Side-chain replacements in a minibinder against catechol 2,3-dioxygenase

The starting design was an 83-residue minibinder, modelled with its four strands lying against the strands of a bacterial catechol 2,3-dioxygenase.

Target sequence: MKLNHLNLTVSDVQSTADFLVQYFGMQIKHTRGSGFAVLFDDSGFVLTLMKGKQVAYPDTFHIGFIQPNEEQVNQINQRLRDDGFDVDLPQRSHAWTFYVKAPGGFLVEVLH

Starting binder: GLLTKREQIDRALQFIEDNLESGKAEAEDFESKNFNVNVFVDVGSASVLVWIENKKDGSSFVLIVPKTQVEEVRKGLERIILN

Computed backbone of the complex, before any changes:
């Protein structure tokens, strides 16, 4: 049995989809207006984004992208910082990891 | 023009059945007075994806249903649109 899809309600569909494509290599497979998008990762996991009016997540809610090594974590972190995202440097805890808030309102963990 | 609720459901289901074995991604809109339905079927996915928007209040739903269980899409659409 596999977890094979996730649906997230987000404050802005296009900016969230573009963020996931740009920094995490997801592919937009389908869109419907400004209200709906379908994205796949490179393994075929399905992420759907739906527009919501008032979007809030619990503080601990996140999705994660495991990187093949710590250098890739550092490179994504630097790109996000250079592009103006409010992110801390990666830290050693359960992994080499940092968190970034996606435009849609949820946290993304980037880790090795 | 606009479809009746029954026509909207039936045509969405027919589109799914017609495209389960398509070699490419297929999508179509089906509109009634109070609902937009968008169907997405992709050969690379094990599931059919159906987005439903209630035009009266702007709320929406998504059904993600395995291609082996397409009758569950009919049940979902009926529950959302006919009630």
């Amino acid at each position: 049995m596999k977890l094979n899809h996730l649906n997230l309600t987000v404050s802005d569909v296009q900016s969230t989809a573009d963020f996931l494509v740009q920094y995490f290599g997801m592919q937009i497979k389908h869109t419907r207006g400004s209200g709906f998008a379908v994205l796949f990762d490179d393994s075929g996991f399905v992420l759907t984004l739906m527009k919501g009016k008032q979007v809030a997540y619990p503080d601990t809610f996140h999705i994660g992208f495991i990187q093949p090594n710590e250098e890739q974590v550092n490179q994504i972190n630097q790109r996000l910082r250079d592009d103006g995202f409010d992110v801390d440097l990666p830290q050693r805890s359960h992994a080499w990891t940092f968190y970034v808030k996606a435009p849609g309102g949820f946290l993304v963990e980037v880790l090795h | 023009g606009l479809l009746t609720k029954r026509e909207q459901i039936d045509r969405a289901l027919q589109f799914i059945e017609d495209n389960l074995e398509s070699g490419k991604a297929e999508a179509e809109d089906f509109e009634s007075k109070n609902f937009n339905v968008n169907v997405f079927v992709d050969v690379g996915s094990a599931s059919v994806l159906v987005w439903i928007e209630n035009k009266k209040d702007g709320s929406s739903f998504v059904l993600i249903v395995p291609k082996t269980q397409v009758e569950e899409v009919r049940k979902g659409l009926e529950r959302i649109i006919l009630n």

The binder's Phe40, Leu49, Trp51 and Val62 covered a largely hydrophobic patch around target Phe36, Val38 and Met50. Binder Asp29 and Asn38 made polar contacts with target Arg32 and His30, respectively, and binder Ile64 lay against target His5. Nothing was measured in a laboratory, and every structure and outcome came from a computer prediction. Each mutant was built from and compared with the reference, meaning the best design up to that point.

The first replacement, V62Q, was in the binder's fourth strand, where valine rested against target Asn7, Phe36 and Met50. Predicted binding was reduced. The mutant could not be placed reliably on the target, but a longer, polar side chain probably suited the nonpolar surface of the phenylalanine and methionine less well.

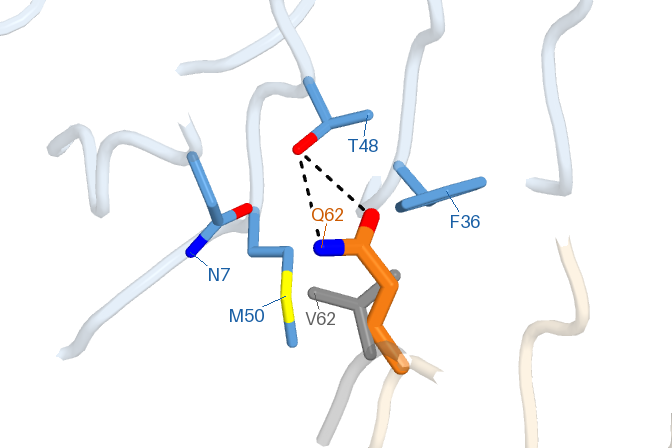
V62Q is shown with the old side chain in gray, the new one in orange and target Asn7, Phe36, Thr48 and Met50 in blue. Only one of the repeated predictions is pictured each time, with dashes for its possible hydrogen bonds; the text follows the consensus of the predictions, so the two can differ.

On the same strand, S60G removed a serine side chain that only grazed target Met50. The mutant scored below the reference, and its pose was uncertain. So faint a contact explained little, but glycine makes a backbone more flexible and may have loosened the strand.

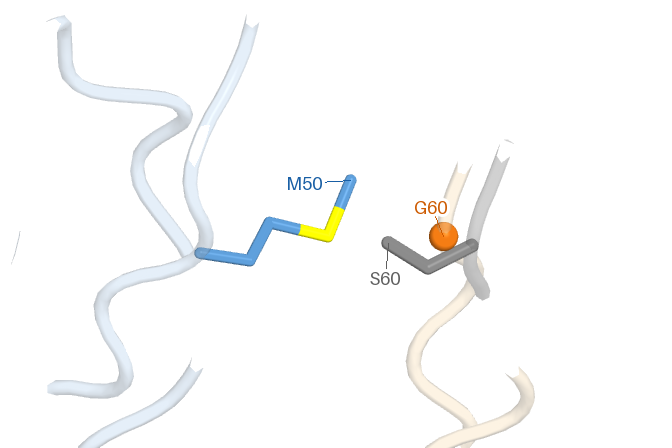
S60G is shown beside target Met50.

In the second strand, N38H replaced an asparagine that hydrogen-bonded to target His30 and leaned on target Arg32. The modelled interaction got weaker. No dependable pose emerged, though a ring may have been harder to fit between those residues than a small amide.

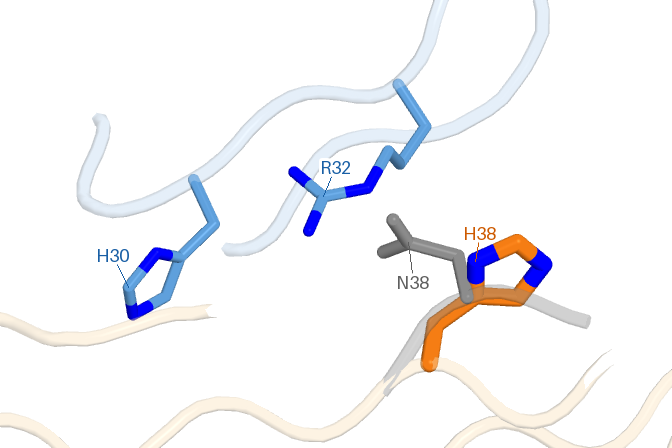
N38H is shown with target His30 and Arg32.

D42I changed a binder loop aspartate that just reached the target's Phe40. Predicted affinity fell sharply, and the binder's placement became unreliable. A nonpolar group can suit a neighbouring aromatic ring, so the difficulty perhaps lay in fitting a branched side chain into this loop.

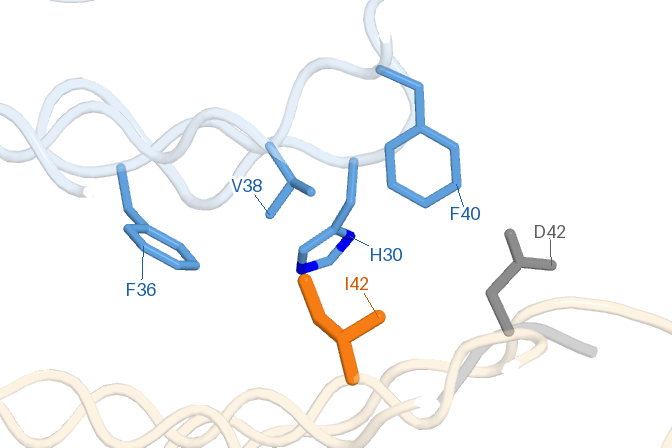
D42I is shown with the mutant laid onto the reference pose, near target His30, Phe36, Val38 and Phe40.

G44D and I64T came together. The binder's loop glycine had brushed target Phe40, and its fourth-strand isoleucine had rested on target His5. Predicted binding improved, and this mutant became the reference. Asp44 lightly touched target Lys29, while Thr64 kept the histidine contact. Binder Trp51 gained a hydrogen bond to the backbone of target Gly35 and lost its packing against target Met50. An acid near a lysine and a small polar group beside a histidine were both plausible advantages, but neither was tested alone.

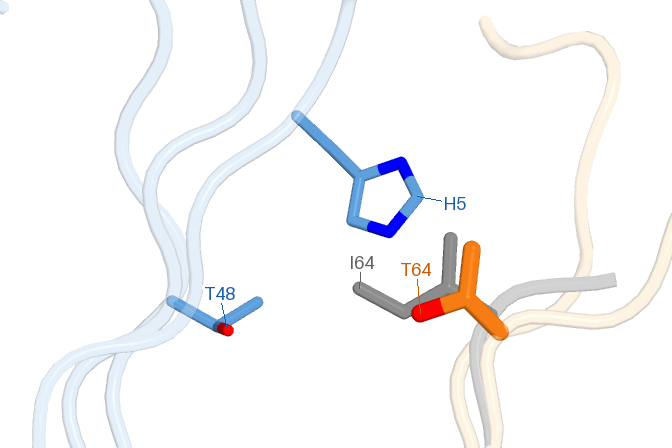
I64T is shown with target His5 and Thr48.

F40Q and F61N exchanged two binder phenylalanines for amides. Phe40, in the second strand, had lain against target Lys29, His30 and Val38, whereas Phe61, in the fourth, scarcely met target Met50. The pair scored far below the reference and gave no trustworthy pose. Lost packing at position 40 was a likely cause, although the change at 61 could also have disturbed the binder's fold.

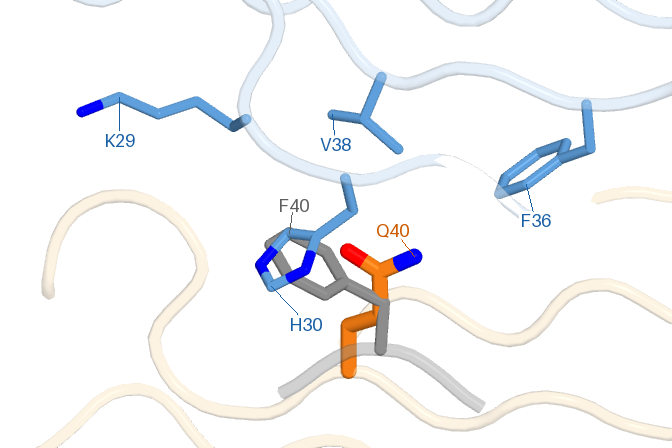
F40Q is shown with target Lys29, His30, Phe36 and Val38.

W51F was paired with S60K. The third-strand tryptophan had covered target Arg32, Gly35 and Phe36 and hydrogen-bonded to the glycine's backbone, while the serine skimmed target Met50 and Lys51. Predicted affinity fell. Phe51 contacted target Arg32, Phe36 and Met50 but not Gly35, and Lys60 also lay on Met50. Other contacts shifted: binder Glu53 formed a salt bridge with target Arg32, and binder Leu49 left target Thr48. Phenylalanine lacks tryptophan's ring NH, so the missing hydrogen bond may have mattered, but the lysine's share could not be separated.

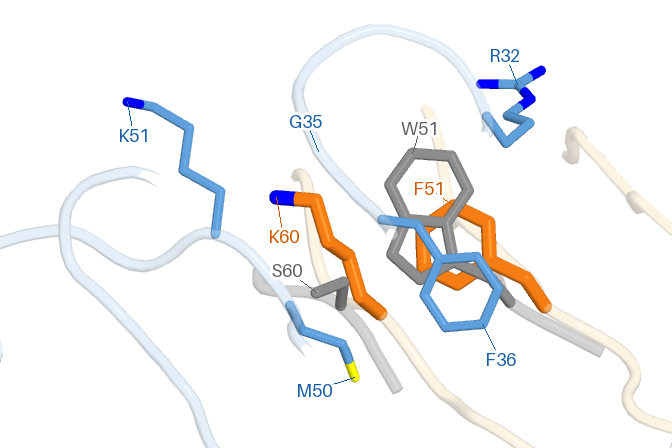
W51F and S60K are shown with target Arg32, Gly35, Phe36, Met50 and Lys51.

S47M replaced a third-strand serine that had no consistent contact with the target. The modelled interaction got stronger, and Met47 joined Asp44 and Thr64 in the reference. The methionine reached target His5 and Val46, suggesting that its long, flexible side chain covered surface that serine was too short to use.

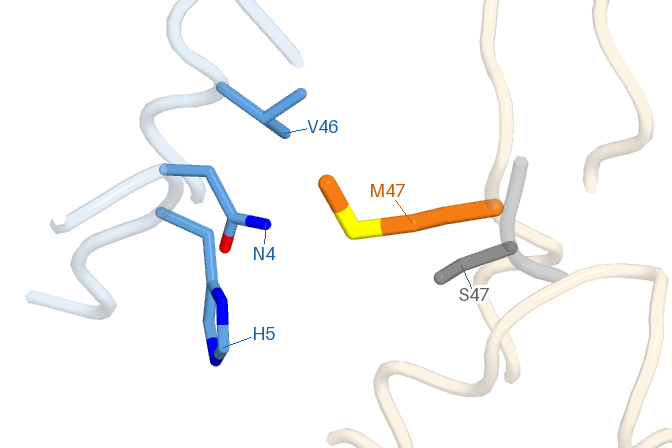
S47M is shown with target Asn4, His5 and Val46.

D42P returned to the loop aspartate, which now made glancing contact with target Lys29 and Phe40. Predicted affinity rose, and the replacement was carried forward. Pro42 sat against target Phe40, and binder Asp44 now did too. Since isoleucine had fared poorly here, albeit in an earlier reference, hydrophobicity alone was an unlikely explanation. Proline's constrained backbone may have held the loop in a shape that fitted the aromatic ring.

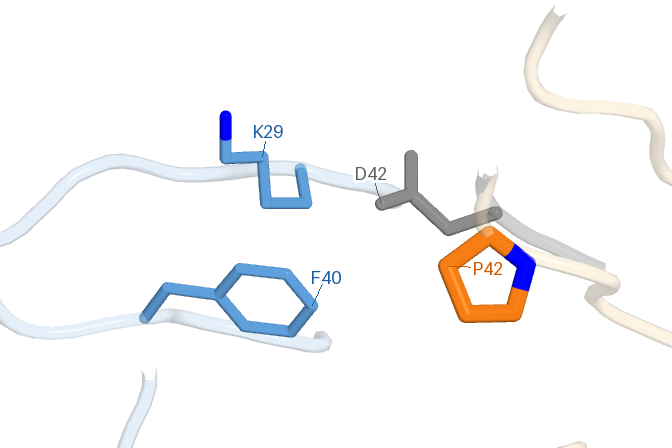
D42P is shown with target Lys29 and Phe40.

F40W enlarged the binder ring that lay on target Lys29, His30 and Val38. This mutant scored below the reference. Tryptophan kept those partners and added the target's Phe40, so the contacts did not explain the drop. The larger ring may have crowded the site.

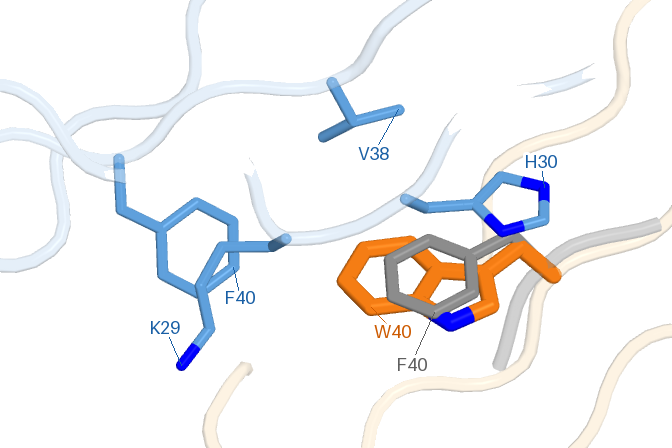
F40W in the binder is shown with target Lys29, His30, Val38 and Phe40.

N38Y put tyrosine in place of the asparagine that bonded to target His30 and touched Arg32. Predicted binding was greatly reduced. Yet Tyr38 kept a hydrogen bond to that histidine and pressed against target His30, Arg32 and Phe36, and further packing appeared elsewhere. These contacts offered no clear cause. Taken with N38H, the result suggested that this position accommodated a compact amide better than a ring.

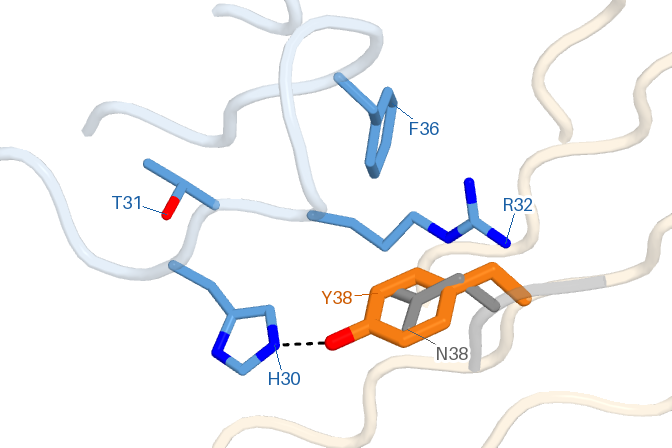
N38Y is shown with target His30, Thr31, Arg32 and Phe36.

W51N placed a small amide where tryptophan had spanned target Arg32, Gly35 and Phe36. The modelled interaction became much weaker. Asn51 touched only target Phe36, and the hydrogen bond to the Gly35 backbone was gone. Asparagine can donate hydrogen bonds, but it probably lacked both the reach and the broad, flat face of tryptophan.

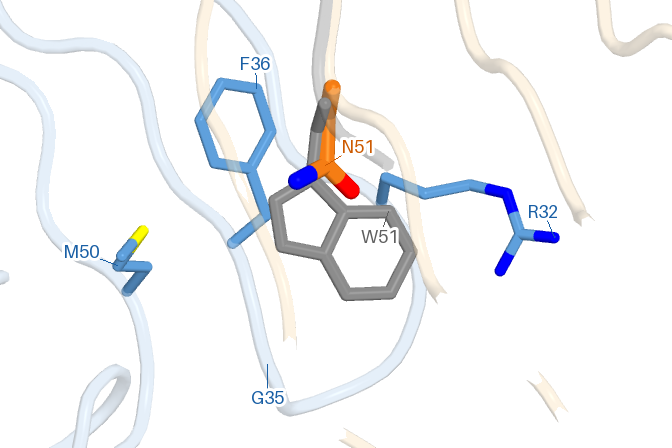
W51N is shown with target Arg32, Gly35, Phe36 and Met50.

F40Y added a hydroxyl to the binder ring facing target Lys29, His30 and Val38. Predicted binding was essentially unchanged, so the reference kept phenylalanine. Tyrosine preserved the packing and added a hydrogen bond to the backbone of target Lys29. That bond may only have repaid the cost of taking the polar groups out of water.

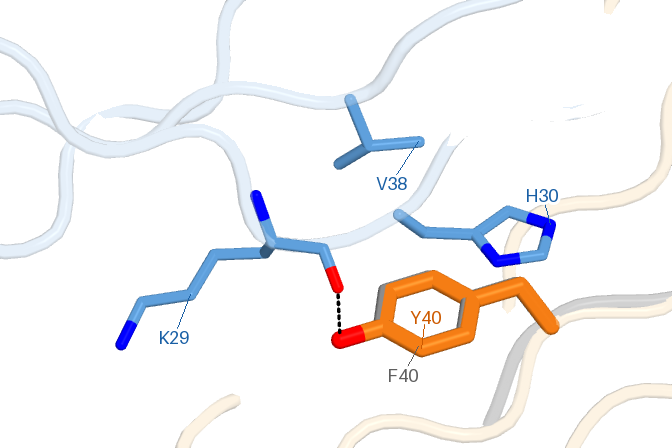
F40Y is shown with target Lys29, His30 and Val38.

S60Y introduced a ring where serine had lightly touched target Met50 and Lys51. Predicted affinity fell steeply. Tyr60 lay against both and hydrogen-bonded to the backbone of target Lys51 and Gly52. However, binder Trp51 lost its packing against target Gly35, and binder Val62 lost target Asn7. The bulky residue may have made its own contacts at the expense of its neighbours' fit.

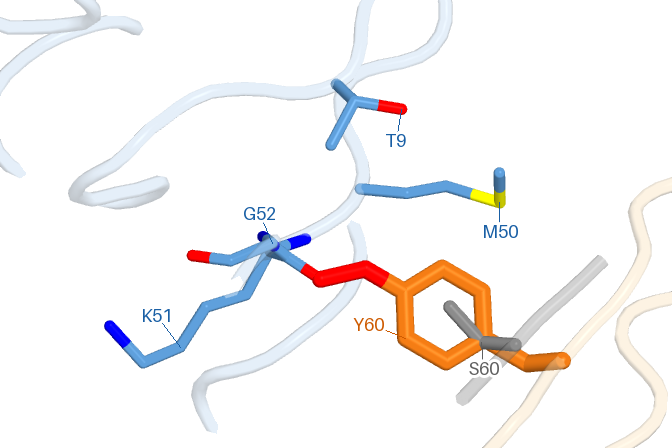
S60Y is shown with target Thr9, Met50, Lys51 and Gly52.

L49F and D57E changed a third-strand leucine resting on target Val38 and Thr48 and a loop aspartate at the fringe of target Lys53. The mutant scored about level with the reference, and neither replacement was kept. Phe49 retained leucine's partners and added target Val46, Glu57 had no lasting contact, and binder Met47 reached target Asn4. Position 49 seemed to have room for a ring, although opposing effects of the two replacements could have cancelled.

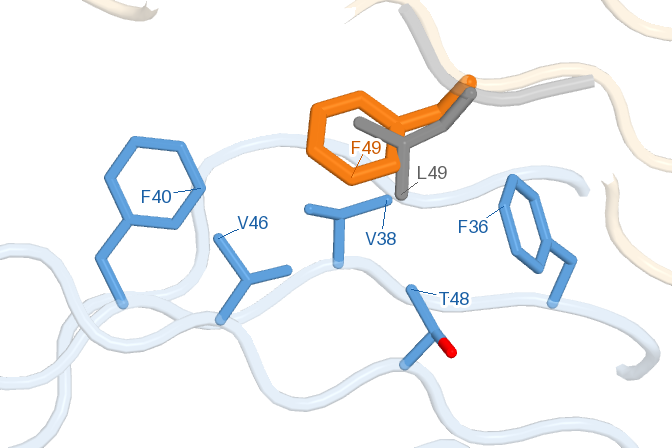
L49F is shown with target Phe36, Val38, Phe40, Val46 and Thr48.

D29P and N36T both lay near target Arg32, which formed a salt bridge with the first-strand aspartate and faintly touched the second-strand asparagine. Together they made the modelled interaction far weaker. Pro29 rested on the arginine without pairing its charge, and Thr36 made no regular contact. The arginine found new polar bonds with binder Glu26, Ala27 and Asn38, but Asn38 lost its bond to target His30, and binder Phe40 came away from target Lys29 and Val38. Proline may have distorted the strand as well as removing the charge, though its effect was not isolated.

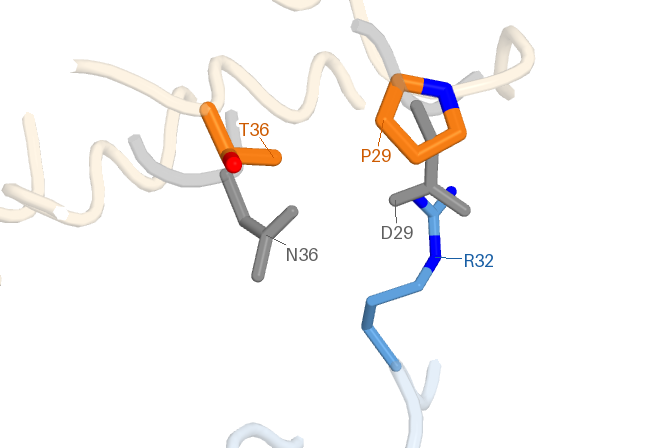
D29P and N36T are shown with target Arg32.

D44E was combined with W51Y. The loop aspartate had formed a salt bridge with target Lys29 and lain against target Phe40, while the tryptophan covered target Arg32, Gly35 and Phe36. Predicted binding was reduced. Glu44 kept both of the aspartate's interactions, whereas Tyr51 touched target Arg32, Phe36 and Met50 but lost the packing and hydrogen bond at Gly35. This echoed the other replacements of Trp51 and made tyrosine the likelier cause, without excluding the glutamate.

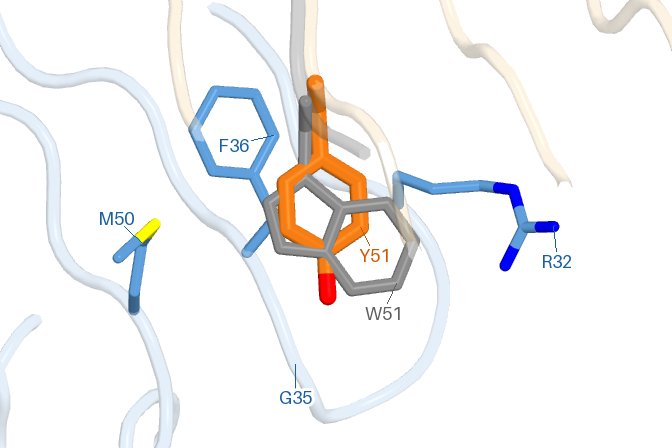
W51Y is shown with target Arg32, Gly35, Phe36 and Met50.

The best design of the series carried D42P, G44D, S47M and I64T. It scored far above the start, and its interface was predicted with confidence.

Final binder: GLLTKREQIDRALQFIEDNLESGKAEAEDFESKNFNVNVFVPVDSAMVLVWIENKKDGSSFVLTVPKTQVEEVRKGLERIILN

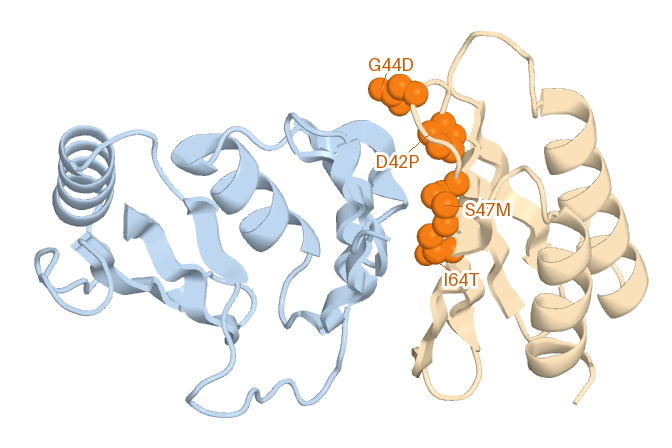
The whole final complex is shown with the target in pale blue, the binder in pale orange and the side chains that differ from the start as orange spheres.

For this target, the predictions favored a sheet with a nonpolar centre. It was carried by binder Trp51 across target Arg32, Gly35 and Phe36, by phenylalanine or tyrosine at binder position 40 over target Lys29, His30 and Val38, and by compact Val62 against target Phe36 and Met50. Leucine, or perhaps phenylalanine, suited binder position 49. Around that centre, the preferred design had Asn38 bonded to target His30 and aspartates at 29 and 44 opposite target Arg32 and Lys29. It also placed Pro42 against target Phe40 and Thr64 beside target His5, although the changes at 44 and 64 were only introduced as a pair. Methionine was favored over serine at binder position 47, even though its contacts were not prominent in the final model.

The predictions argued against rings at binder position 38, tryptophan at 40, isoleucine at 42, smaller side chains at 51, glycine or tyrosine in place of Ser60, and glutamine at 62. Several bulkier mutants gained contacts and still scored lower, so the predictions favored added bulk only where there appeared to be room for it without disturbing the existing fit.